The target is a DUF2594 family protein from Enterobacterales.

Target sequence: MTVEKPEEAMTFGELLELIGEQQRKIDALELAFSSLAFCLDEKANKLMVHNLALESQNENRDPAMKKYLARLAAALEKNAGSGVE

Starting minibinder: QSIIDLIKELVKLIQLQIELPQILLKVFEKSDDGDKVPIKVFLPFFKDFTESNIPTLKKVKPKNPDDGAEIIKDAIEKLEDLKIELKKALSQ

This is the structural model for those sequences.
């Protein structure tokens, strides 16, 4: 006889696993943004970089997330600047 | 307490997964038709990520409101709104 008592709350270890999954999803999103940047013209790339930079300056945001957004904006700006001239 | 801290961290990471597609949607709205084509190729990817995060958050079932239930509920609502925005952009 199996008595199933469903877990009513997620464990610490289960939450750590979910956090790791989200970090991998963020890495995949970053790769998608970088790949897309090669497909867009200069105007669209500048719009993308501009909006990322604005969000990196949002004081309501966690400092680590601000740093991430700033790093992404800088990486995409380098690609846009080196693509055509 | 440490559980609530992890729930807060989880929601922060999901908030980034909401904000990055929202930035792309702003670019999509302002782009000429030529640039909209490659953006539309990537929109299903972002939509799938957004849709997958809803059941992920629903699996987090804290027993008490003080264990982060409100912030999870708010994040799910934002994900549902983003899903609608992505579907709308895909239909253009």
């Amino acid at each position: 006889m199996t008595v199933e008592k469903p877990e009513e709350a997620m464990t610490f270890g289960e939450l750590l696993e979910l956090i790791g999954e989200q970090q991998r999803k963020i890495d995949a999103l970053e790769l998608a943004f970088s790949s897309l940047a090669f497909c867009l013209d200069e105007k669209a790339n500048k719009l993308m970089v501009h909006n990322l930079a604005l969000e990196s300056q949002n004081e309501n945001r966690d400092p680590a997330m601000k740093k991430y957004l700033a790093r992404l904006a800088a990486a995409l700006e380098k690609n846009a600047g080196s693509g055509v001239e | 307490q440490s559980i609530i801290d992890l729930i807060k961290e989880l929601v922060k990471l999901i908030q980034l997964q909401i904000e990055l597609p929202q930035i792309l949607l702003k670019v999509f709205e302002k782009s000429d038709d030529g640039d909209k084509v490659p953006i539309k190729v990537f929109l299903p990817f972002f939509k799938d990520f957004t849709e997958s995060n809803i059941p992920t958050l629903k699996k987090v079932k804290p027993k008490n409101p003080d264990d982060g239930a409100e912030i999870i509920k708010d994040a799910i609502e934002k994900l549902e709104d983003l899903k609608i925005e992505l579907k709308k952009a895909l239909s253009q």

All structures and binding outcomes here are computed predictions, untested by experiment.

## Candidate 1

Does F42->G/S52->R/K61->N bind less well than its parent, the starting design? Yes, it is predicted to bind far less well, and no reliable pose emerges. In the parent's second helix, F42 packs against target A32, S35 and L36, and S52 hydrogen-bonds to target K25. Binder loop residue K61 only grazes the target. Glycine removes the packing side chain and can loosen a helix, while arginine may repel K25.

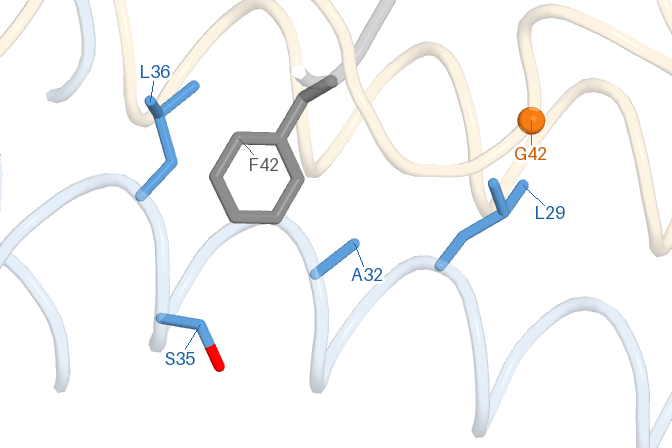
F42->G laid onto the parent's pose near target A32, S35 and L36, with the old side chain gray, the new one orange and target residues blue. Each close-up shows one of several predicted models, with close polar atoms joined by dashes; some don't hold up in repeat predictions, and the text doesn't count them.

## Candidate 2

How does L6->V/L10->P/L13->Y/F42->M affect the favourability of binding? It is predicted to fall sharply. In the binder's first helix, V6 keeps target L15 but loses F12, L16 and I19, and P10 loses target Q22. Binder Y13 trades target I19 for a hydrogen bond to Q23, and M42 lets go of target S35. Thinner hydrophobic packing and a helix-disrupting proline are plausible causes.

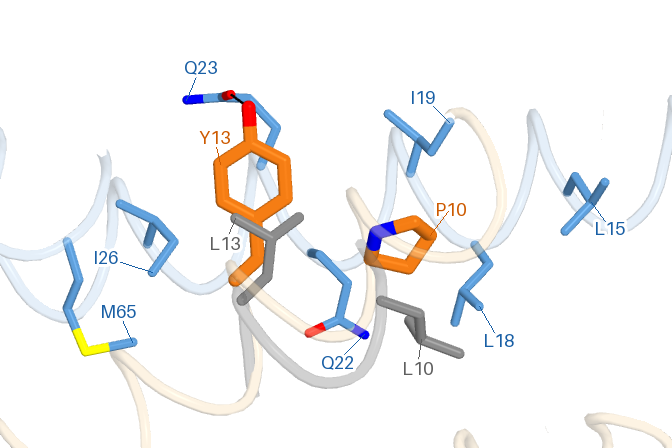
L13->Y and L10->P near target L18, I19, Q22 and Q23.

## Candidate 3

What does L10->T/L20->F/F46->W/F49->D do to complex formation? It is predicted to be strongly disfavoured. Binder T10 retains only target L18, and F20 shifts from target L29 and F33 to Y68, L69 and L72. Binder W46 loses target A32, while D49 exchanges packing on target K25, A28 and L29 for a salt bridge with K25. That charge pair probably cannot repay the lost nonpolar cover around L29.

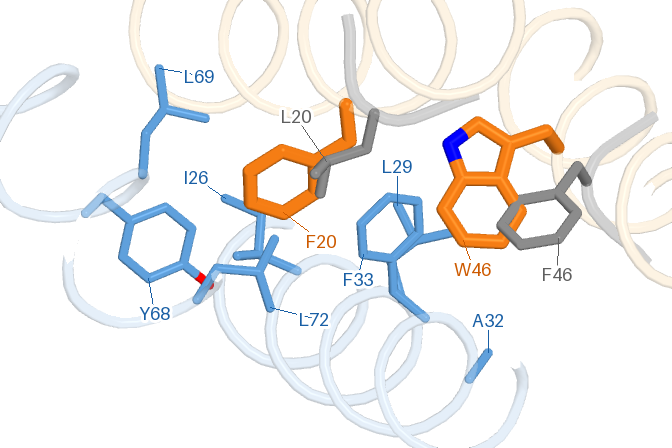
L20->F and F46->W among target L29, F33, Y68, L69 and L72.

## Candidate 4

What is the binding outcome of L20->M/L24->F/F45->I? A predicted reduction. Binder M20 keeps target L29 but swaps F33 for L72, and F24 moves from target L36 to F33 and M48. Binder F45 rests on target A28, L29 and A32, whereas I45 merely brushes L29. All the new side chains are hydrophobic, which suggests that shape matters here as well as oiliness.

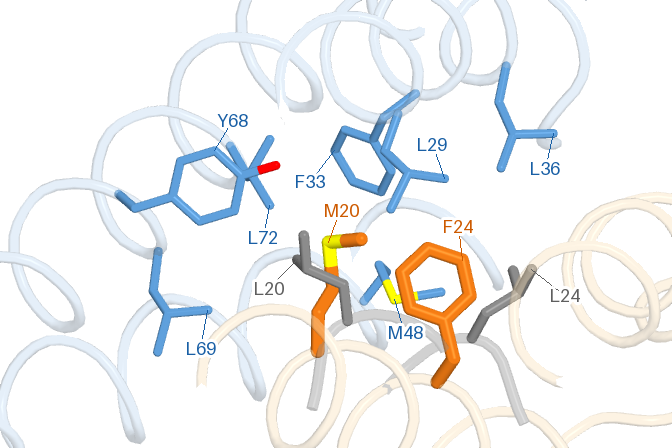
L20->M and L24->F near target L29, F33, L36, M48 and L72.

## Candidate 5

Does L16->Y/K30->Y/F46->D weaken the binder's hold on the target? Yes, the predicted hold is greatly reduced, with no dependable model of the complex. In the parent, L16 nestles among target I26, M65, Y68 and L69, K30 lies against target L47, and F46 covers target L29, A32 and F33. Tyrosine may crowd the first site, and aspartate would put a charge on the last, a nonpolar patch.

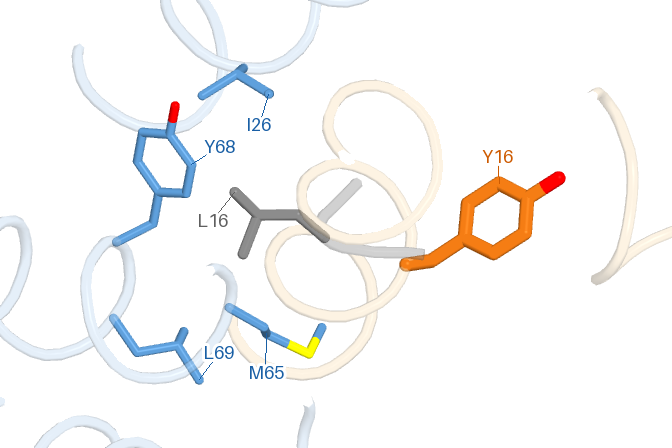
L16->Y beside target I26, M65, Y68 and L69.

## Candidate 6

Compared with the parent, does Q17->N/L20->A/F45->Y improve binding? No, predicted binding declines. Binder N17 preserves the hydrogen bond to target Q22 but no longer packs on K25, I26 and L29. Binder A20 still meets target L29 and F33 with a much smaller side chain, and Y45 only skims target A28 and L29. Glutamine's extra length at 17 seems useful because it provides packing as well as a polar tip.

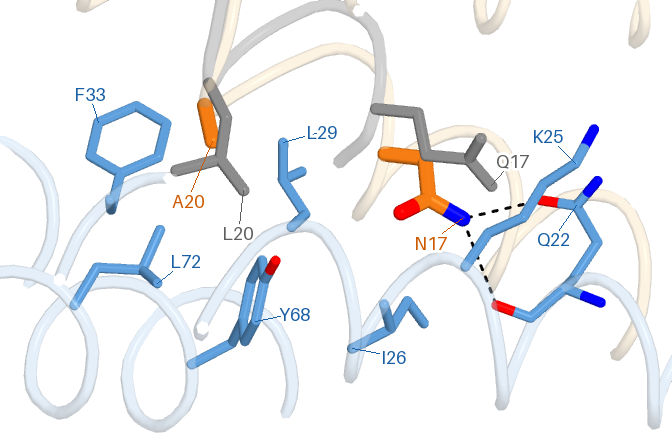
Q17->N and L20->A near target Q22, K25, I26, L29 and F33.

## Candidate 7

Does L10->V/L13->V/E19->F/N53->E bind less well than the parent? Yes, its predicted binding is weaker. Binder V10 loses target Q22, and V13 loses target I19. Binder F19 gives up a salt bridge with target R61 to pack on E55 and L69. Binder E53 turns a hydrogen bond with target K25 into a salt bridge and also hydrogen-bonds to Q22. The reduced reach of the valines may outweigh these gains.

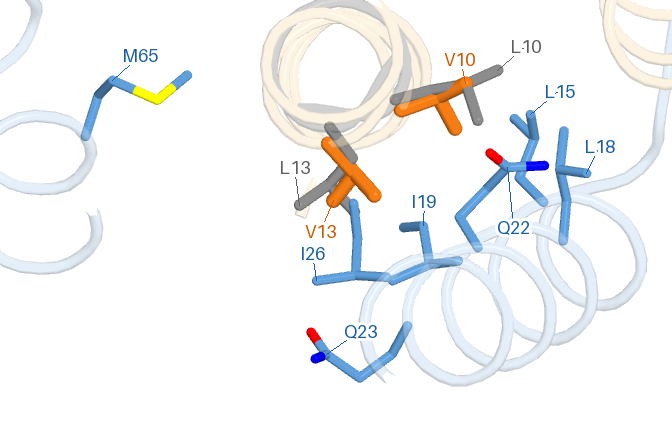
L13->V and L10->V near target L18, I19, Q22 and I26.

## Candidate 8

How is the favourability of binding affected by I3->W/I14->L/I23->T? It goes down in the prediction. Near the start of the binder's first helix, W3 adds target M10 to the existing contacts with F12 and L15. However, binder L14 nearly slips off target Q22, and T23 keeps target N51 and L52 but loses E55. Looser packing along this helix could cancel any benefit from the larger ring.

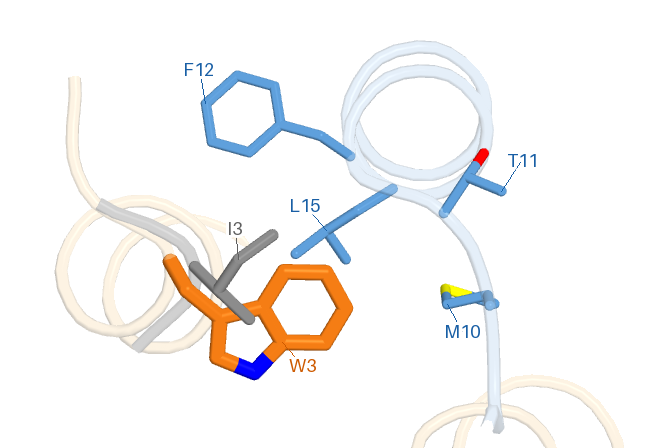
I3->W beside target M10, F12 and L15.

## Candidate 9

What is the effect of L13->F/Q17->R/N53->D on complex formation? It is predicted to be disfavoured. Binder F13 trades target I19 for Q23. Binder R17 keeps the hydrogen bond to target Q22, but loses I26 and brings a positive charge close to K25. That repulsion and the lost hydrophobic contacts may offset the new salt bridge between binder D53 and target K25.

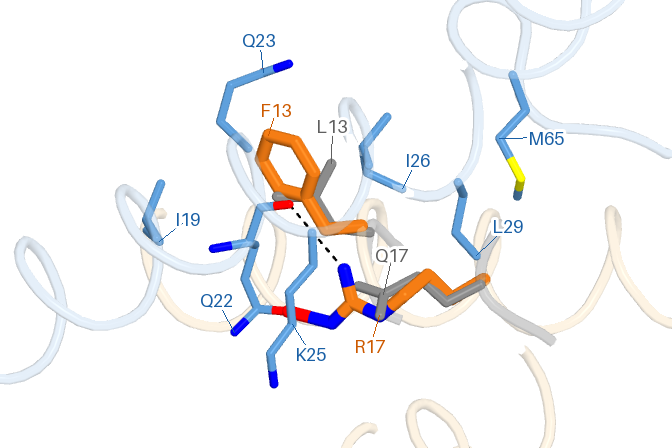
Q17->R and L13->F near target Q22, Q23, K25 and I26.

## Candidate 10

What binding outcome follows from F42->P/F45->Q/F49->S? A large predicted reduction, with no convincing bound arrangement. The parent's phenylalanines line one face of its second helix and cover the target from K25 to L36. Glutamine and serine make that face polar, and proline may distort the helix. The result suggests that this stripe needs hydrophobic character, without showing which rings are necessary.

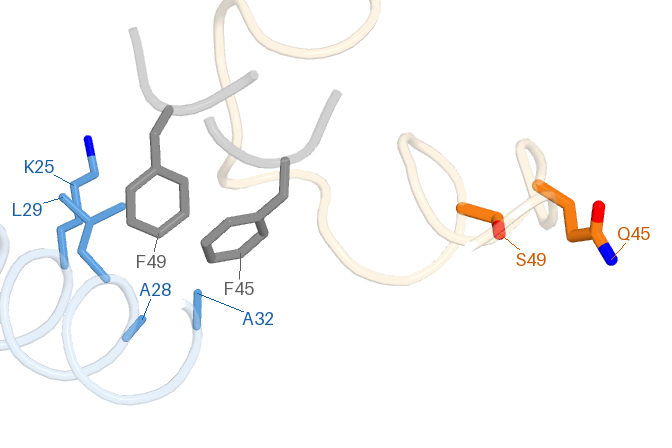
F45->Q and F49->S laid onto the parent's pose near target K25, A28, L29 and A32.

## Candidate 11

Does I23->R/F42->Y/K63->R reduce how well the binder holds on? Yes, the modelled hold is weaker. Binder R23 keeps packing on target L52 and E55, adding a hydrogen bond to N51 and a salt bridge with E55, but it approaches the like-charged R61. Binder Y42 trades target A32 for C39 and hydrogen-bonds to the S35 backbone. Binder position 63 remains peripheral.

Elsewhere, binder D35 loses its hydrogen bond to the target D41 backbone. The new polar bonds may not repay that loss and the cost of shedding water.

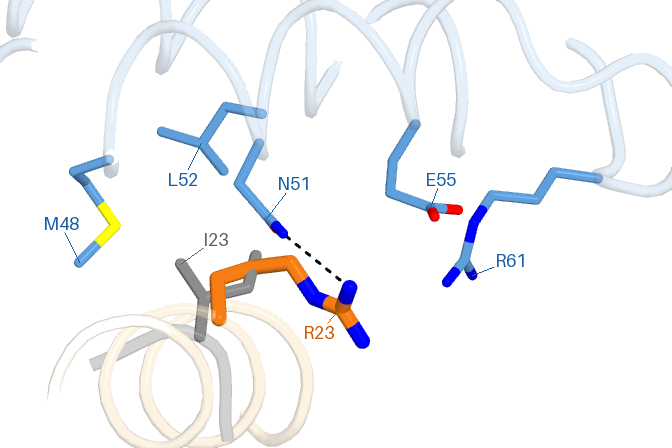
I23->R among target N51, L52, E55 and R61.

## Candidate 12

Does L16->A/E19->Q/I23->M/K59->L improve on the parent's binding? No, predicted binding declines steeply, and the pose becomes uncertain. Alanine removes most of the binder side chain facing target I26, M65, Y68 and L69, and Q19 cannot form the salt bridge to target R61. Binder M23 puts a flexible chain where isoleucine meets target N51, L52 and E55, while the parent's K59 scarcely reaches target M10. Without a trustworthy structure, the cause stays open.

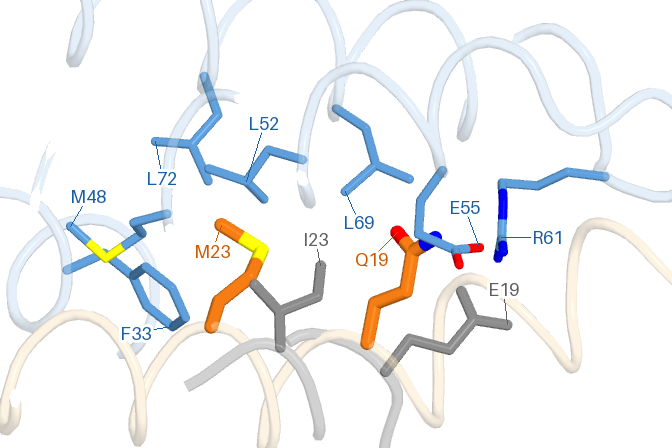
I23->M and E19->Q laid onto the parent's pose near target L52, E55 and R61.

## Candidate 13

Does L10->I/L16->T/E19->V bind less well than the parent? No, it is predicted to bind far better, and it becomes the new parent. Binder I10 keeps target L18 and I19 and exchanges polar Q22 for hydrophobic L15. Binder T16 retains target I26 and Y68 but releases M65 and L69. Binder V19 packs on target M65 and E55, giving up the R61 salt bridge but also removing a negative charge beside E55.

Closer hydrophobic matching and relief of repulsion may contribute. Charge removal seems insufficient alone, since the candidates carrying F19 or Q19 fall behind. No single mutation can take the credit.

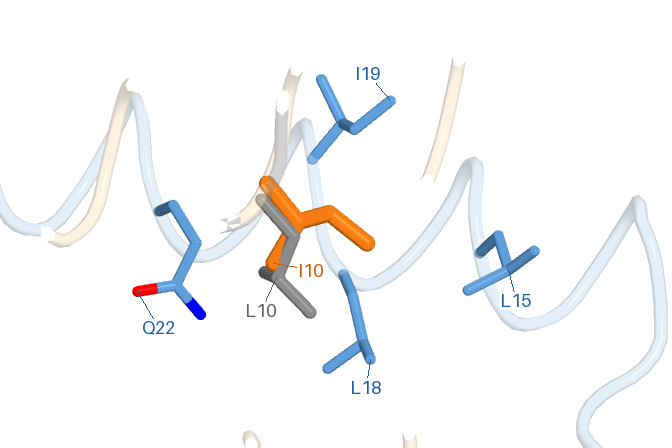
L10->I among target L15, L18, I19 and Q22.

## Candidate 14

How does S2->M/D35->N/F42->V/F45->L affect the favourability of binding? It is predicted to rise, and these mutations also carry forward into the parent. Binder M2 packs on target F12, which serine hardly reaches. Binder N35 keeps target L40, A44 and the hydrogen bond to the D41 backbone, and replaces repulsion from D41 with a further hydrogen bond, a plausible source of gain.

Binder V42 still meets target A32 and L36 but loses S35, while L45 retains target A28 and L29 but loses A32. Aromatic rings thus appear dispensable at both positions.

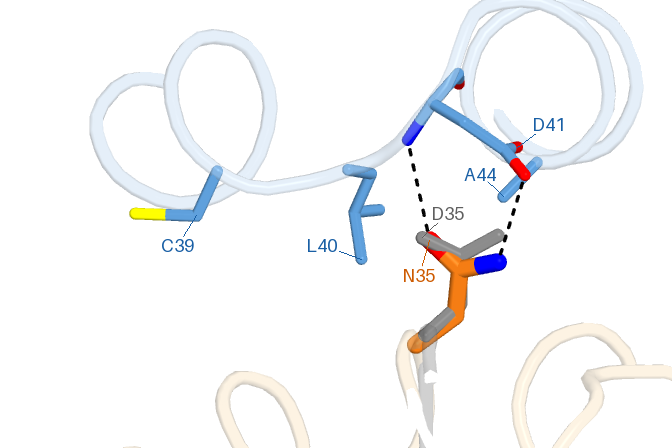
D35->N near target L40, D41 and A44.

## Candidate 15

What does L6->F/I7->V/V27->H do to complex formation? It is predicted to be disfavoured, so the parent stands. Binder F6 meets the same target residues as leucine, F12, L15, L16 and I19, but the shorter V7 loses L15. Binder H27 keeps target L47 and M48 and adds packing and a backbone hydrogen bond at A44. Elsewhere, the salt bridge from binder K12 to target D62 disappears. These losses may outweigh the new bond.

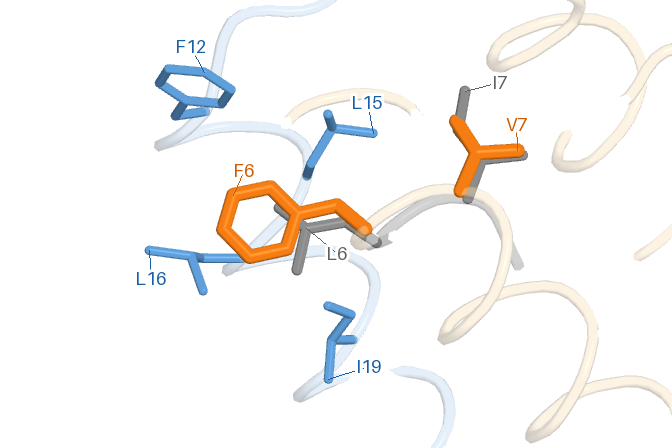
L6->F and I7->V near target F12, L15, L16 and I19.

## Candidate 16

What is the binding outcome of Q15->L/F46->V/K59->E/D67->E? A large predicted reduction, leaving no credible pose. In the parent, Q15 grazes target M65, K59 packs on target M10, and D67 makes no lasting contact. Binder F46 has the broadest role, spanning target L29, A32 and F33. Valine may be too small to fill that space, though the accompanying mutations prevent a firm conclusion.

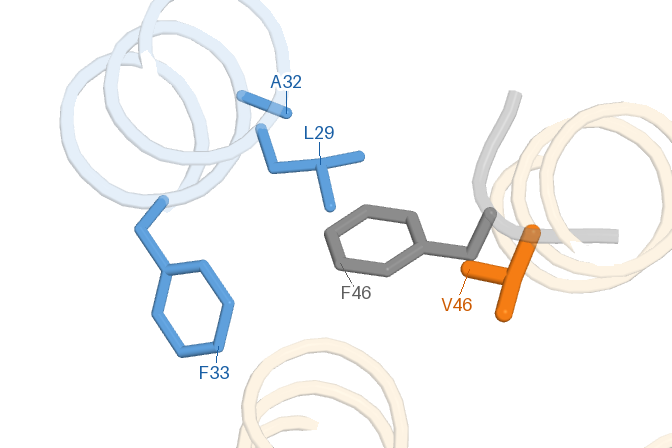
F46->V laid onto the parent's pose near target L29, A32 and F33.

## Candidate 17

Does L13->V/V19->W/L24->Y loosen the binder's hold? Yes, the predicted hold is much weaker, and the complex cannot be modelled with confidence. The parent's L13 packs on target I19, Q22 and I26, its V19 on target E55 and M65, and its L24 on target L36. Valine may again fall short of I19, while the bulky aromatics may crowd sites that suit compact side chains.

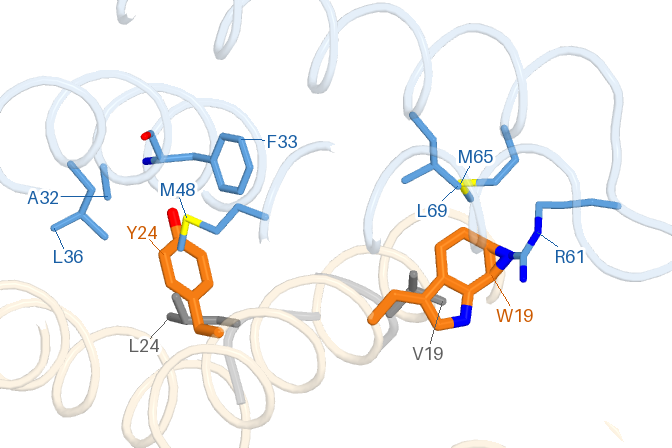
V19->W and L24->Y near target L36, R61 and M65.

## What the predictions favor

The best design is candidate 14, which combines S2->M/L10->I/L16->T/E19->V/D35->N/F42->V/F45->L. It is predicted to bind far better than the start, with a confidently modelled interface.

Final sequence: QMIIDLIKEIVKLIQTQIVLPQILLKVFEKSDDGNKVPIKVVLPLFKDFTESNIPTLKKVKPKNPDDGAEIIKDAIEKLEDLKIELKKALSQ

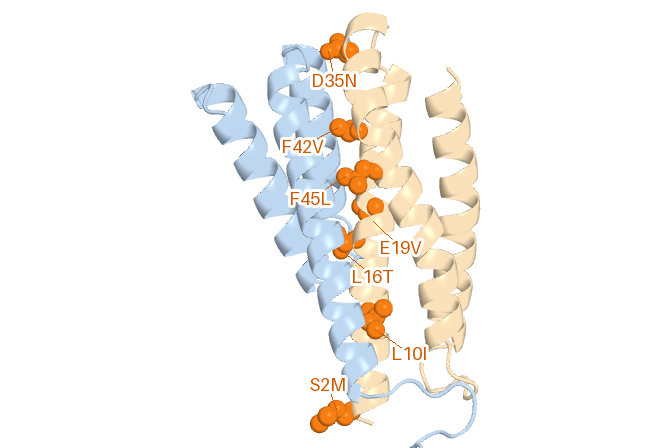
The final complex, with the target pale blue, the binder pale orange and side chains that differ from the start as orange spheres.

The predictions favor a long hydrophobic face on the binder's first two helices, although every candidate combines mutations, so individual preferences are inferences. On the first helix, binder M2, I3, L6, I7, I10 and L13 cover the target from F12 to I26. Compact T16 and V19 suit the region around target I26, E55, M65 and Y68. Aliphatic L20, I23, L24 and V27 continue the face across target L29, F33, L36, M48 and L52.

On the binder's second helix, valine and leucine suffice at 42 and 45, while phenylalanine is favored at 46 and 49, around target L29. Neutral polar groups suit the edges, with binder Q17 bonding to target Q22, S52 and N53 to target K25, and N35 to target D41. Binder K12 supplies a salt bridge to target D62.

The predictions argue against proline or glycine in the contact helices, aromatics at binder 13, 16, 19, 20 and 24, and like charges beside target K25, D41 or E55. They also discourage trading hydrophobic packing for extra salt bridges.